# Changing a nanobody's interface with a RelE toxin

The target is the addiction module toxin RelE from Candidatus Yonathbacteria, or possibly one domain of it: MYELAFAKSFRTSIKRLSQSKDSRIISARLEVVVESIRQRKTIDRKYKDHALRGEYLGYRECHIKPDVLLLYEVDEQMLLVTLVNIGSHSELFGS

The starting binder is a nanobody (VHH) of 117 residues: QVQLQESGGGLVQPGGSLRLSCAASGFTESILYYRWYRQAPGEEREFVAFIDVDDGSTNYADSVKGRFTISRDNGKNTLYLQMNSLKPEDTAVYFCVAKGILFGNSWGQGTQVTVSS

The site combines a hydrophobic patch with two positive charges. The patch includes the target's L4 and F6, on a strand, and F10, I14 and L30, in helices. The charges, R11 and K15, are also helical.

All three binder loops take part. In CDR1, F27 lies against L4 and F6, S30 against F6, and L32 against I14 and K15, while E29 and I31 make backbone hydrogen bonds to R11. In CDR2, D52 forms a salt bridge with K15, and D54 with both R11 and K15. In CDR3, I101 covers F6, F10 and I14, and L102 meets L30 and V34.

Every structure and outcome here is a computer prediction of binding, not a measurement. Each mutant is built from and compared with the template, the best design so far. Residues are numbered sequentially along each chain, without an antibody numbering scheme.

## L to W at position 32

The first mutant changes L to W at position 32 in CDR1, and predicted binding is reduced. The leucine rests against the target's I14 and K15, whereas the tryptophan mutant cannot be placed reliably on the target. Both side chains are hydrophobic, but a rigid double ring may be hard to accommodate here. The template keeps L32.

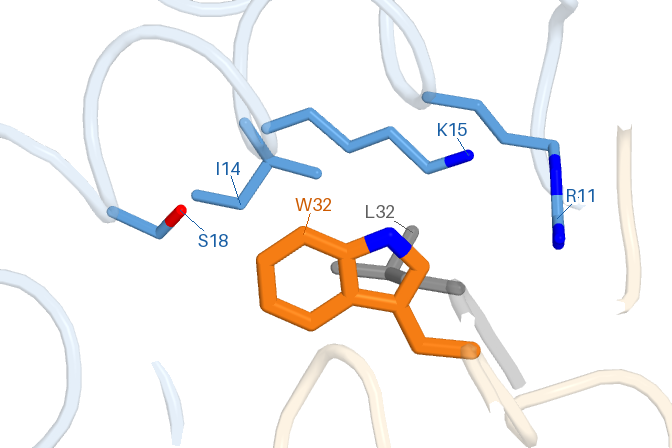
L to W at position 32 near the target's R11, I14, K15 and S18, with the old side chain gray, the new one orange and target residues blue. These views use one predicted model apiece and draw its polar contacts as dashes; the text counts only contacts that most of the models share.

## D to E at position 52

Changing D to E at position 52 in CDR2 is expected to hurt. The aspartate pairs with the target's K15, and with glutamate the binding arrangement becomes uncertain. Glutamate has the same charge but is one carbon longer, which suggests that the placement of the charge matters. D52 stays.

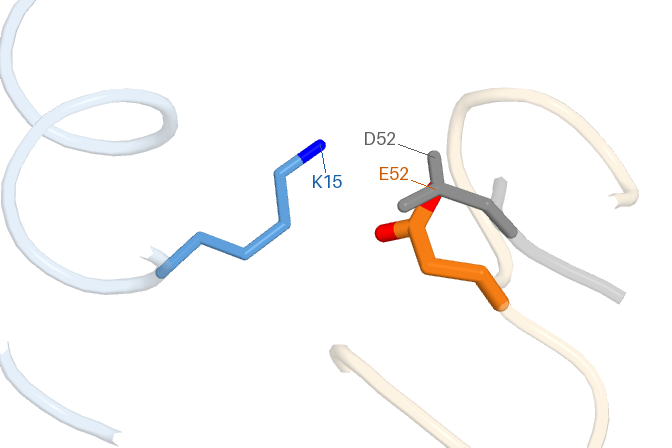
D to E at position 52, with the target's K15.

## S to D at position 30, L to I at 32, I to Y at 101

This mutant combines S to D at position 30, L to I at 32 and I to Y at 101, and it ranks lower. The original residues meet the target's F6, F10, I14 and K15, but no dependable complex emerges for their replacements. A charge beside F6, altered branching beside I14 or a larger ring on the patch could each be responsible. None is kept.

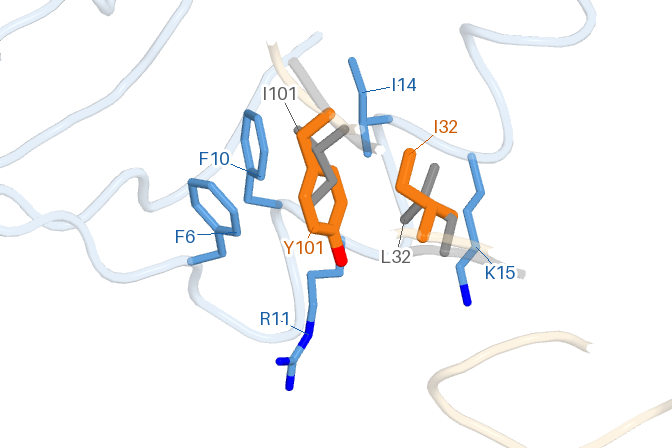
I to Y at position 101 and L to I at 32, with the target's F6, F10, R11, I14 and K15.

## F to L at position 27, S to R at 30, I to L at 31

Three CDR1 changes, F to L at position 27, S to R at 30 and I to L at 31, give a poorer predicted binder. In the template, this stretch touches the target's L4 and F6 and hydrogen bonds to R11 through its backbone. The mutant's position is unresolved. An arginine near an already positive site is one suspect, though its effect cannot be separated from the others. The template stands.

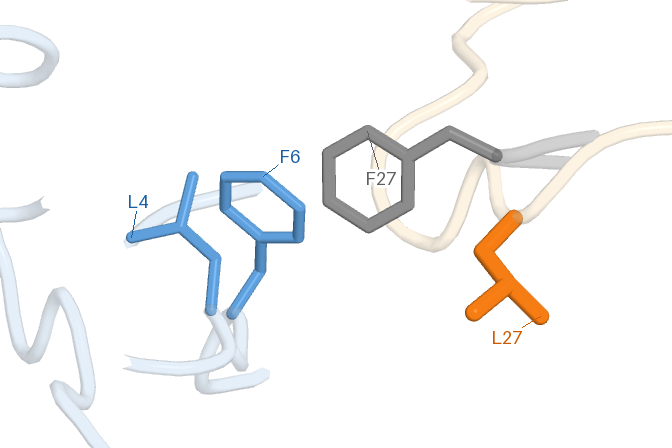
F to L at position 27 beside the target's L4 and F6, with the mutant laid onto the template's pose.

## D to I at position 52

Replacing D with I at position 52 is predicted to be harmful. Isoleucine cannot form the aspartate's salt bridge to the target's K15, and the model finds no convincing fit. Together with the glutamate result, this suggests a need for both negative charge and short reach. The change is dropped.

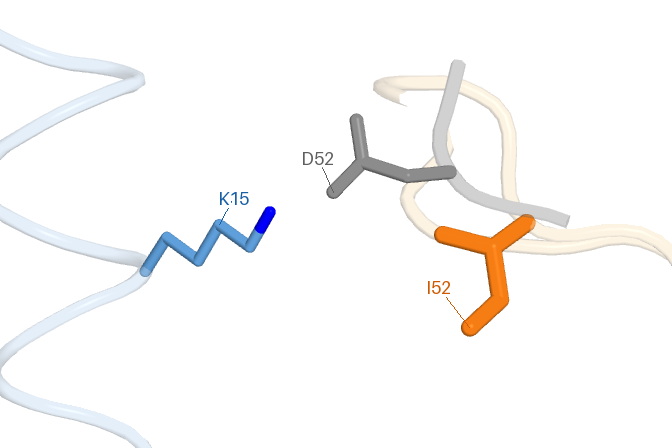
D to I at position 52, next to the target's K15.

## I to Y at position 101

On its own, I to Y at position 101 in CDR3 reduces predicted binding. Isoleucine sits on the target's F6, F10 and I14, while the tyrosine mutant has no well-defined placement. Added bulk and a polar hydroxyl plausibly suit this oily surface less well. This change alone is therefore enough to lower the ranking, without its earlier partners at 30 and 32. I101 remains.

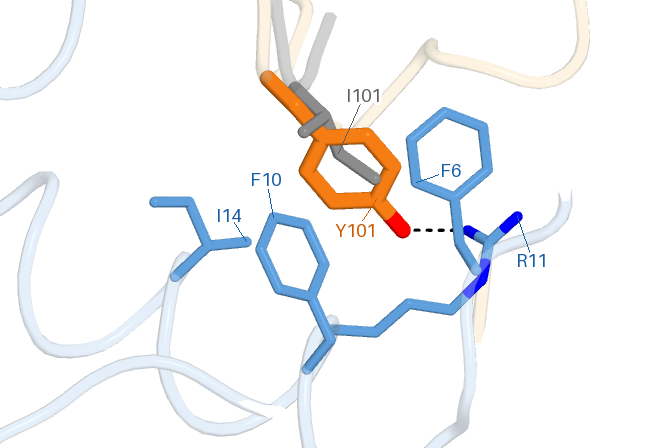
I to Y at position 101, among the target's F6, F10, R11 and I14.

## Y to M at position 34

With Y to M at position 34 in CDR1, predicted binding is improved. Neither residue touches the target consistently, so the contacts do not explain the gain. A flexible methionine may pack better within the nanobody and support the loop, but that is conjecture. This mutant becomes the template.

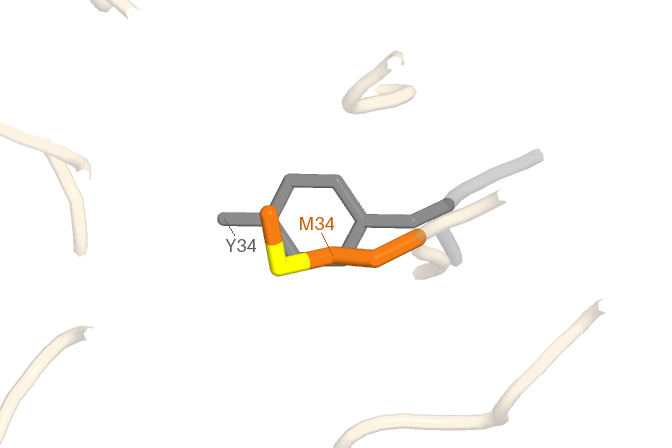
Y to M at position 34, with no target residue close enough to be drawn.

## D to S at position 54, I to G at 101, L to D at 102

The mutant with D to S at position 54, I to G at 101 and L to D at 102 ranks far lower. In the template, D54 pairs with the target's R11 and K15, I101 covers F6 and F10, and L102 touches F6. The mutant cannot be positioned with confidence. It removes a charge from the basic site and two hydrophobic side chains from the patch, so both kinds of interaction probably suffer. All three changes are discarded.

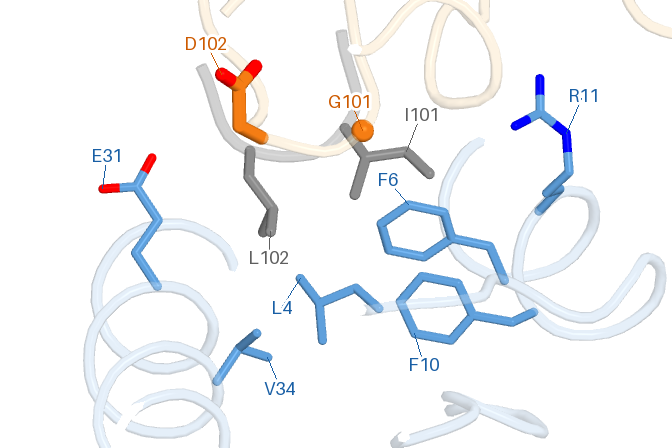
L to D at position 102 and I to G at 101, laid onto the template's pose near the target's L4, F6, F10, R11, E31 and V34.

## D to E at position 52, with M34 present

Made on the template carrying M34, D to E at position 52 leaves a much poorer predicted binder. Once more, a modelled salt bridge to the target's K15 gives way to an uncertain complex. The preference for the shorter acid holds in both backgrounds, and D52 is retained.

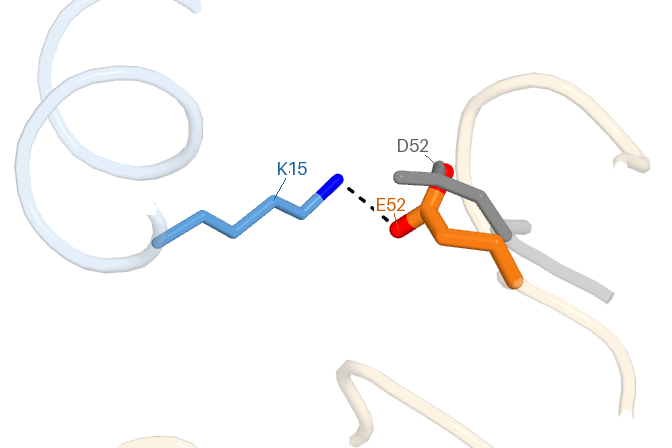
D to E at position 52, shown against the target's K15.

## F to H at position 27

Predicted binding is essentially unchanged by F to H at position 27. Phenylalanine lies against the target's F6, whereas the more polar histidine only grazes E3. Giving up that packing costs little, so position 27 appears to be a minor contributor. With no clear gain, the template keeps F27.

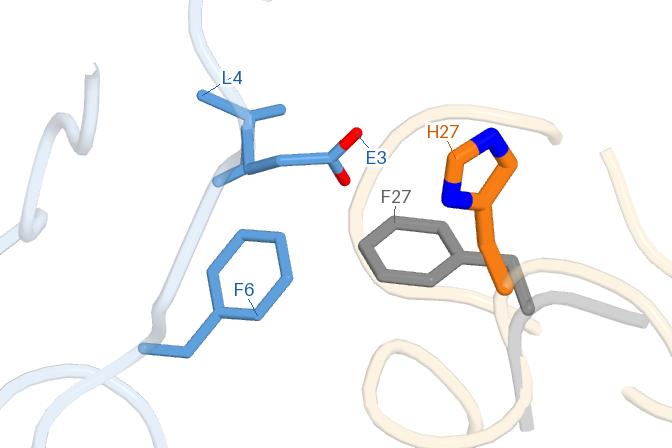
F to H at position 27, with the target's E3, L4 and F6.

## L to Y at position 32, V to Q at 53, D to W at 54

Together, L to Y at position 32, V to Q at 53 and D to W at 54 are expected to hurt badly. The template's L32 meets the target's I14 and K15, V53 brushes R11, and D54 pairs with R11 and K15. No trustworthy arrangement is found for the mutant. Losing an acid while adding two large rings probably suits this charged surface poorly, although no single change can be blamed. None is carried forward.

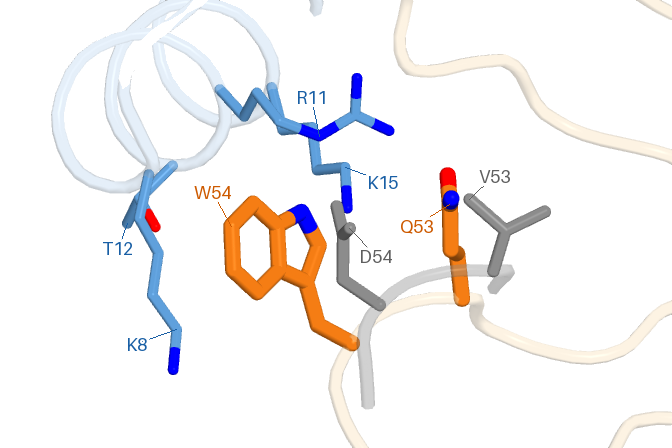
D to W at position 54 and V to Q at 53, laid onto the template's pose beside the target's K8, R11, T12 and K15.

## K to E at position 99

Changing K to E at position 99 in CDR3 is predicted to be helpful. Neither side chain has a lasting contact with the target, so no new salt bridge accounts for this. A more negative binder might better complement the target's R11 and K15 from a distance, or the loop might settle differently. E99 joins M34 in the template.

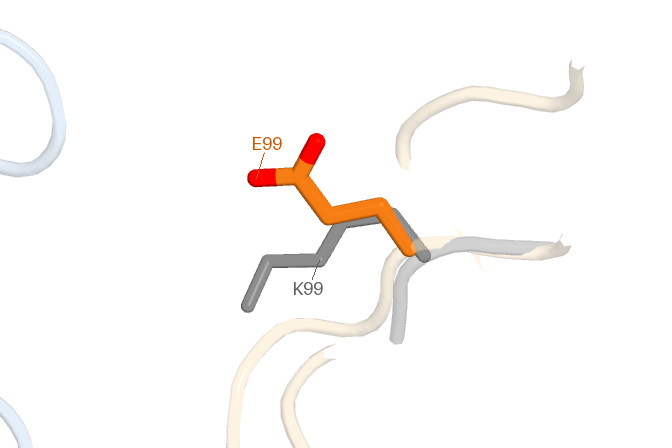
K to E at position 99, with no target residue near enough to show.

## S to T at position 57

The change of S to T at position 57 in CDR2 is predicted to be harmless, ranking about level with the template. Both residues are small and polar, and neither engages the target steadily, so the extra methyl group seems to matter little. The template keeps S57.

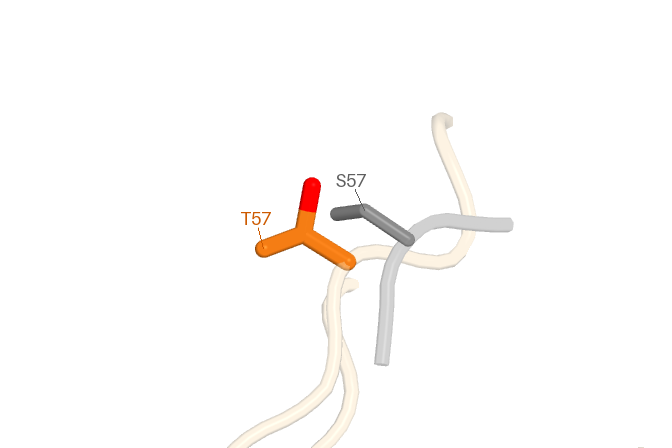
S to T at position 57, too far from the target for any of its residues to be drawn.

## L to R at position 32, I to W at 101, L to M at 102

Predicted binding is greatly reduced by L to R at position 32, I to W at 101 and L to M at 102. The original trio covers the target's F6, F10, I14, K15, L30 and V34, and without it the model cannot settle on a complex. Arginine may repel K15 and tryptophan may crowd the patch, but this mutant cannot distinguish those possibilities. The template is left as it is.

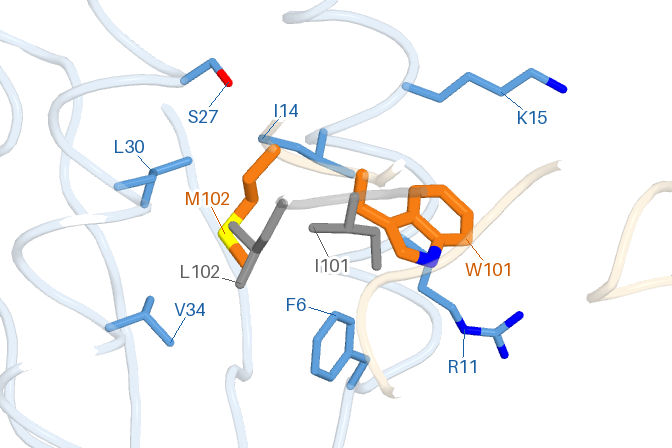
L to M at position 102 and I to W at 101, with the target's F6, R11, I14, K15, S27, L30 and V34.

## L to Q at position 32

A single change of L to Q at position 32 ranks lower. Leucine packs against the target's I14 and K15, while glutamine makes only glancing contact with them and R11. Elsewhere, the binder's I101 gains contact with R11 and L102 with E31, without making up the difference. Since tryptophan also hurts, the position seems to favor a nonpolar side chain of moderate size. L32 stays.

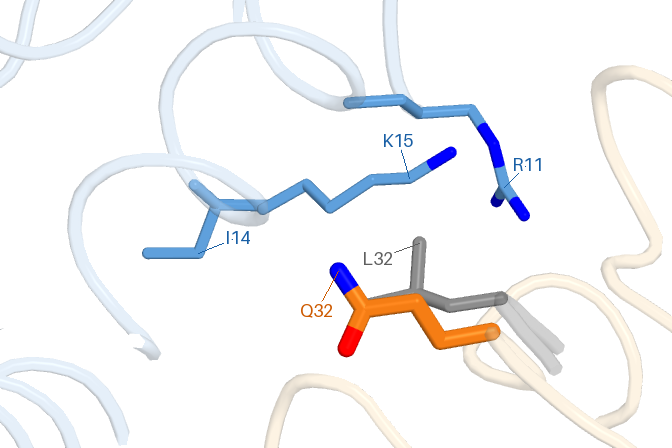
L to Q at position 32, beside the target's R11, I14 and K15.

## L to G at position 32, I to F at 101, L to V at 102

The combination of L to G at position 32, I to F at 101 and L to V at 102 is a poorer predicted binder. G32 trades leucine's packing on the target's I14 and K15 for a backbone hydrogen bond to K15. F101 keeps F6 and I14, loses F10 and reaches R11 and K15. V102 retains F6, L30 and V34 and adds E31, while the binder's F103 picks up L4.

A ring can thus fit at 101, at least in this combination, but the new contacts bring no net benefit. Lost packing at 32 or against F10 may outweigh them. These changes are not kept.

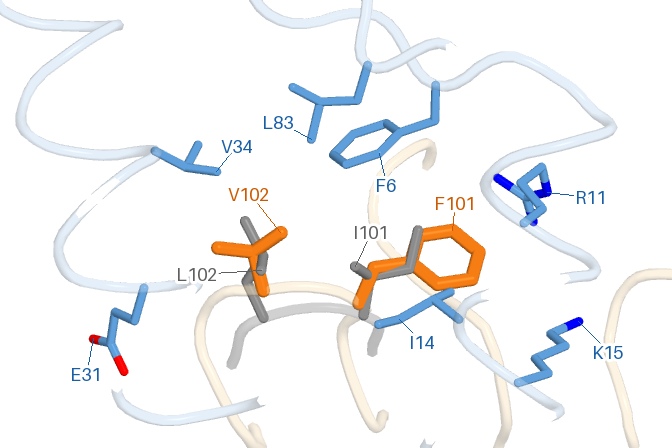
L to V at position 102 and I to F at 101, with the target's F6, R11, I14, K15, E31, V34 and L83.

## D to N at position 54

Changing D to N at position 54 sharply reduces predicted binding. Aspartate bridges the target's R11 and K15, whereas the asparagine mutant has no reliable placement. Asparagine is nearly the same shape but neutral, which makes this the clearest sign that the charge itself matters. It also fits the large drops for the mutants containing S54 or W54. D54 is retained.

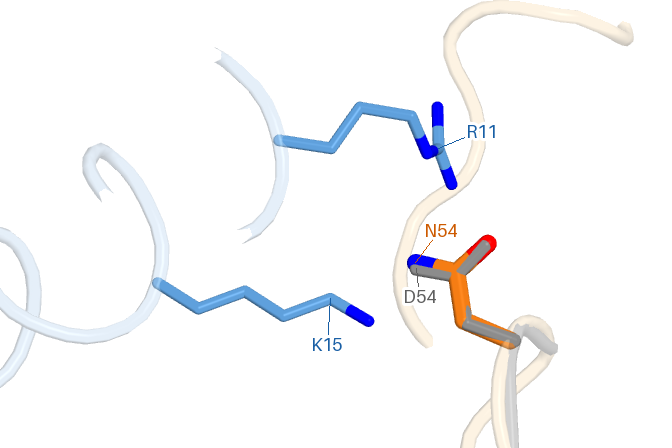
D to N at position 54 near the target's R11 and K15, with the mutant laid onto the template's pose.

## Y to W at position 33, G to S at 104, N to D at 105

The mutant with Y to W at position 33, G to S at 104 and N to D at 105 is a better predicted binder. In CDR1, Y33 lies against the target's K15, and the broader W33 reaches S18 as well. The CDR3 positions 104 and 105 make no persistent target contact before or after, and the binder's L102 loses its contact with V34.

Wider packing by the ring, a less flexible loop with serine or the extra negative charge could each contribute. None is tested alone, so the credit belongs to the set, and all three enter the template.

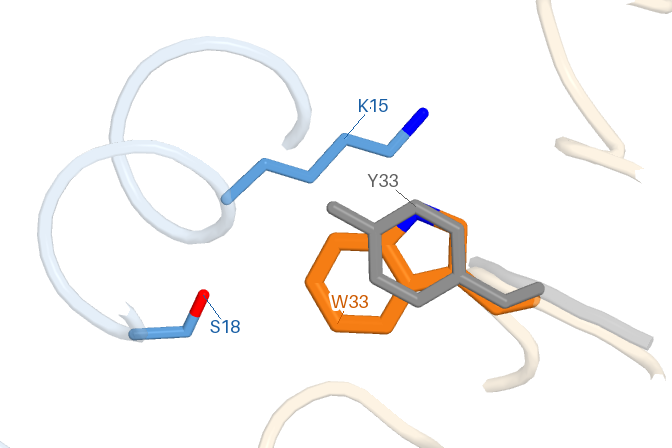
Y to W at position 33, with the target's K15 and S18.

## S to L at position 30

Replacing S with L at position 30 is expected to hurt. Serine only skims the target's F6 in this template, and leucine packs against it properly, so the contacts do not explain the decline. The mutants containing D30 or R30 also rank lower, perhaps because the loop prefers a small residue, though both carry other changes. S30 stays.

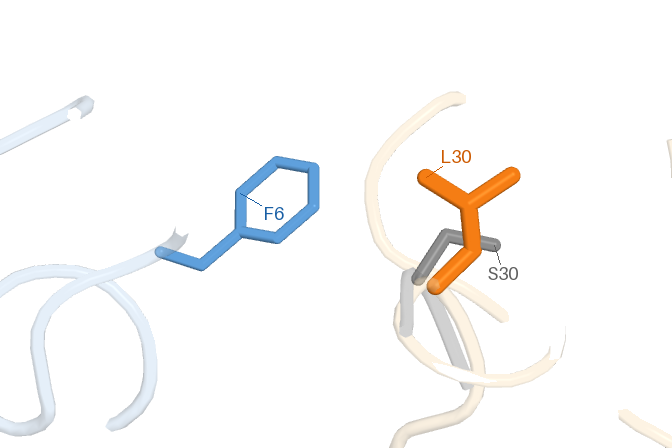
S to L at position 30, next to the target's F6.

## The resulting design

The best design carries Y to W at position 33, Y to M at 34, K to E at 99, G to S at 104 and N to D at 105. It ranks far above the start in predicted binding, and its modelled interface is moderately confident.

Its sequence is: QVQLQESGGGLVQPGGSLRLSCAASGFTESILWMRWYRQAPGEEREFVAFIDVDDGSTNYADSVKGRFTISRDNGKNTLYLQMNSLKPEDTAVYFCVAEGILFSDSWGQGTQVTVSS

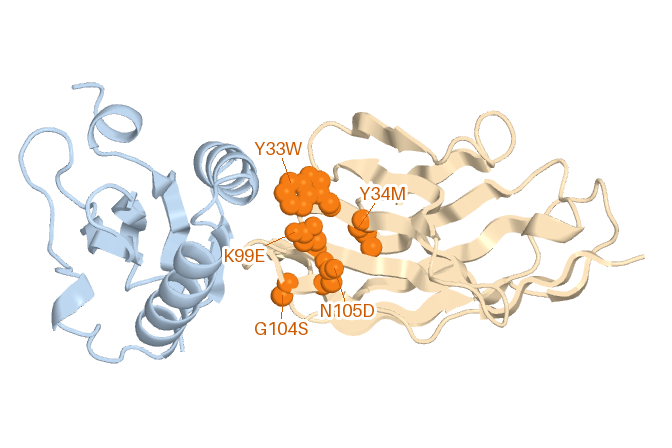
The whole final complex, with the target pale blue, the binder pale orange and side chains that differ from the start as orange spheres.

## What this target wants from a binder

The predictions favor short acids facing the target's positive charges: the binder's D52 against K15, and D54 against R11 and K15. Backbone hydrogen bonds from the binder's E29 and I31 also hold R11. Avoid lengthening the acid at 52 or removing the charge at either 52 or 54.

The hydrophobic surface appears to suit medium aliphatic side chains, with the binder's L32 on the target's I14 and K15, and I101 on F6 and F10. Avoid tryptophan or glutamine at 32 and tyrosine at 101. L102, never changed alone, lies on L30 and E31.

Aromatic rings have their place nearby. The binder's W33 covers the target's K15 and S18, and the untested F103 spans I14, S18, S23 and S27. F27 meets L4 and F6 but can give way to histidine, while position 30 is predicted to do better with serine than leucine.

Finally, the predictions favor M34 and E99, and also S104 and D105 as a set with W33. Of these, only W33 touches the target steadily, so residues outside the contact surface deserve attention too.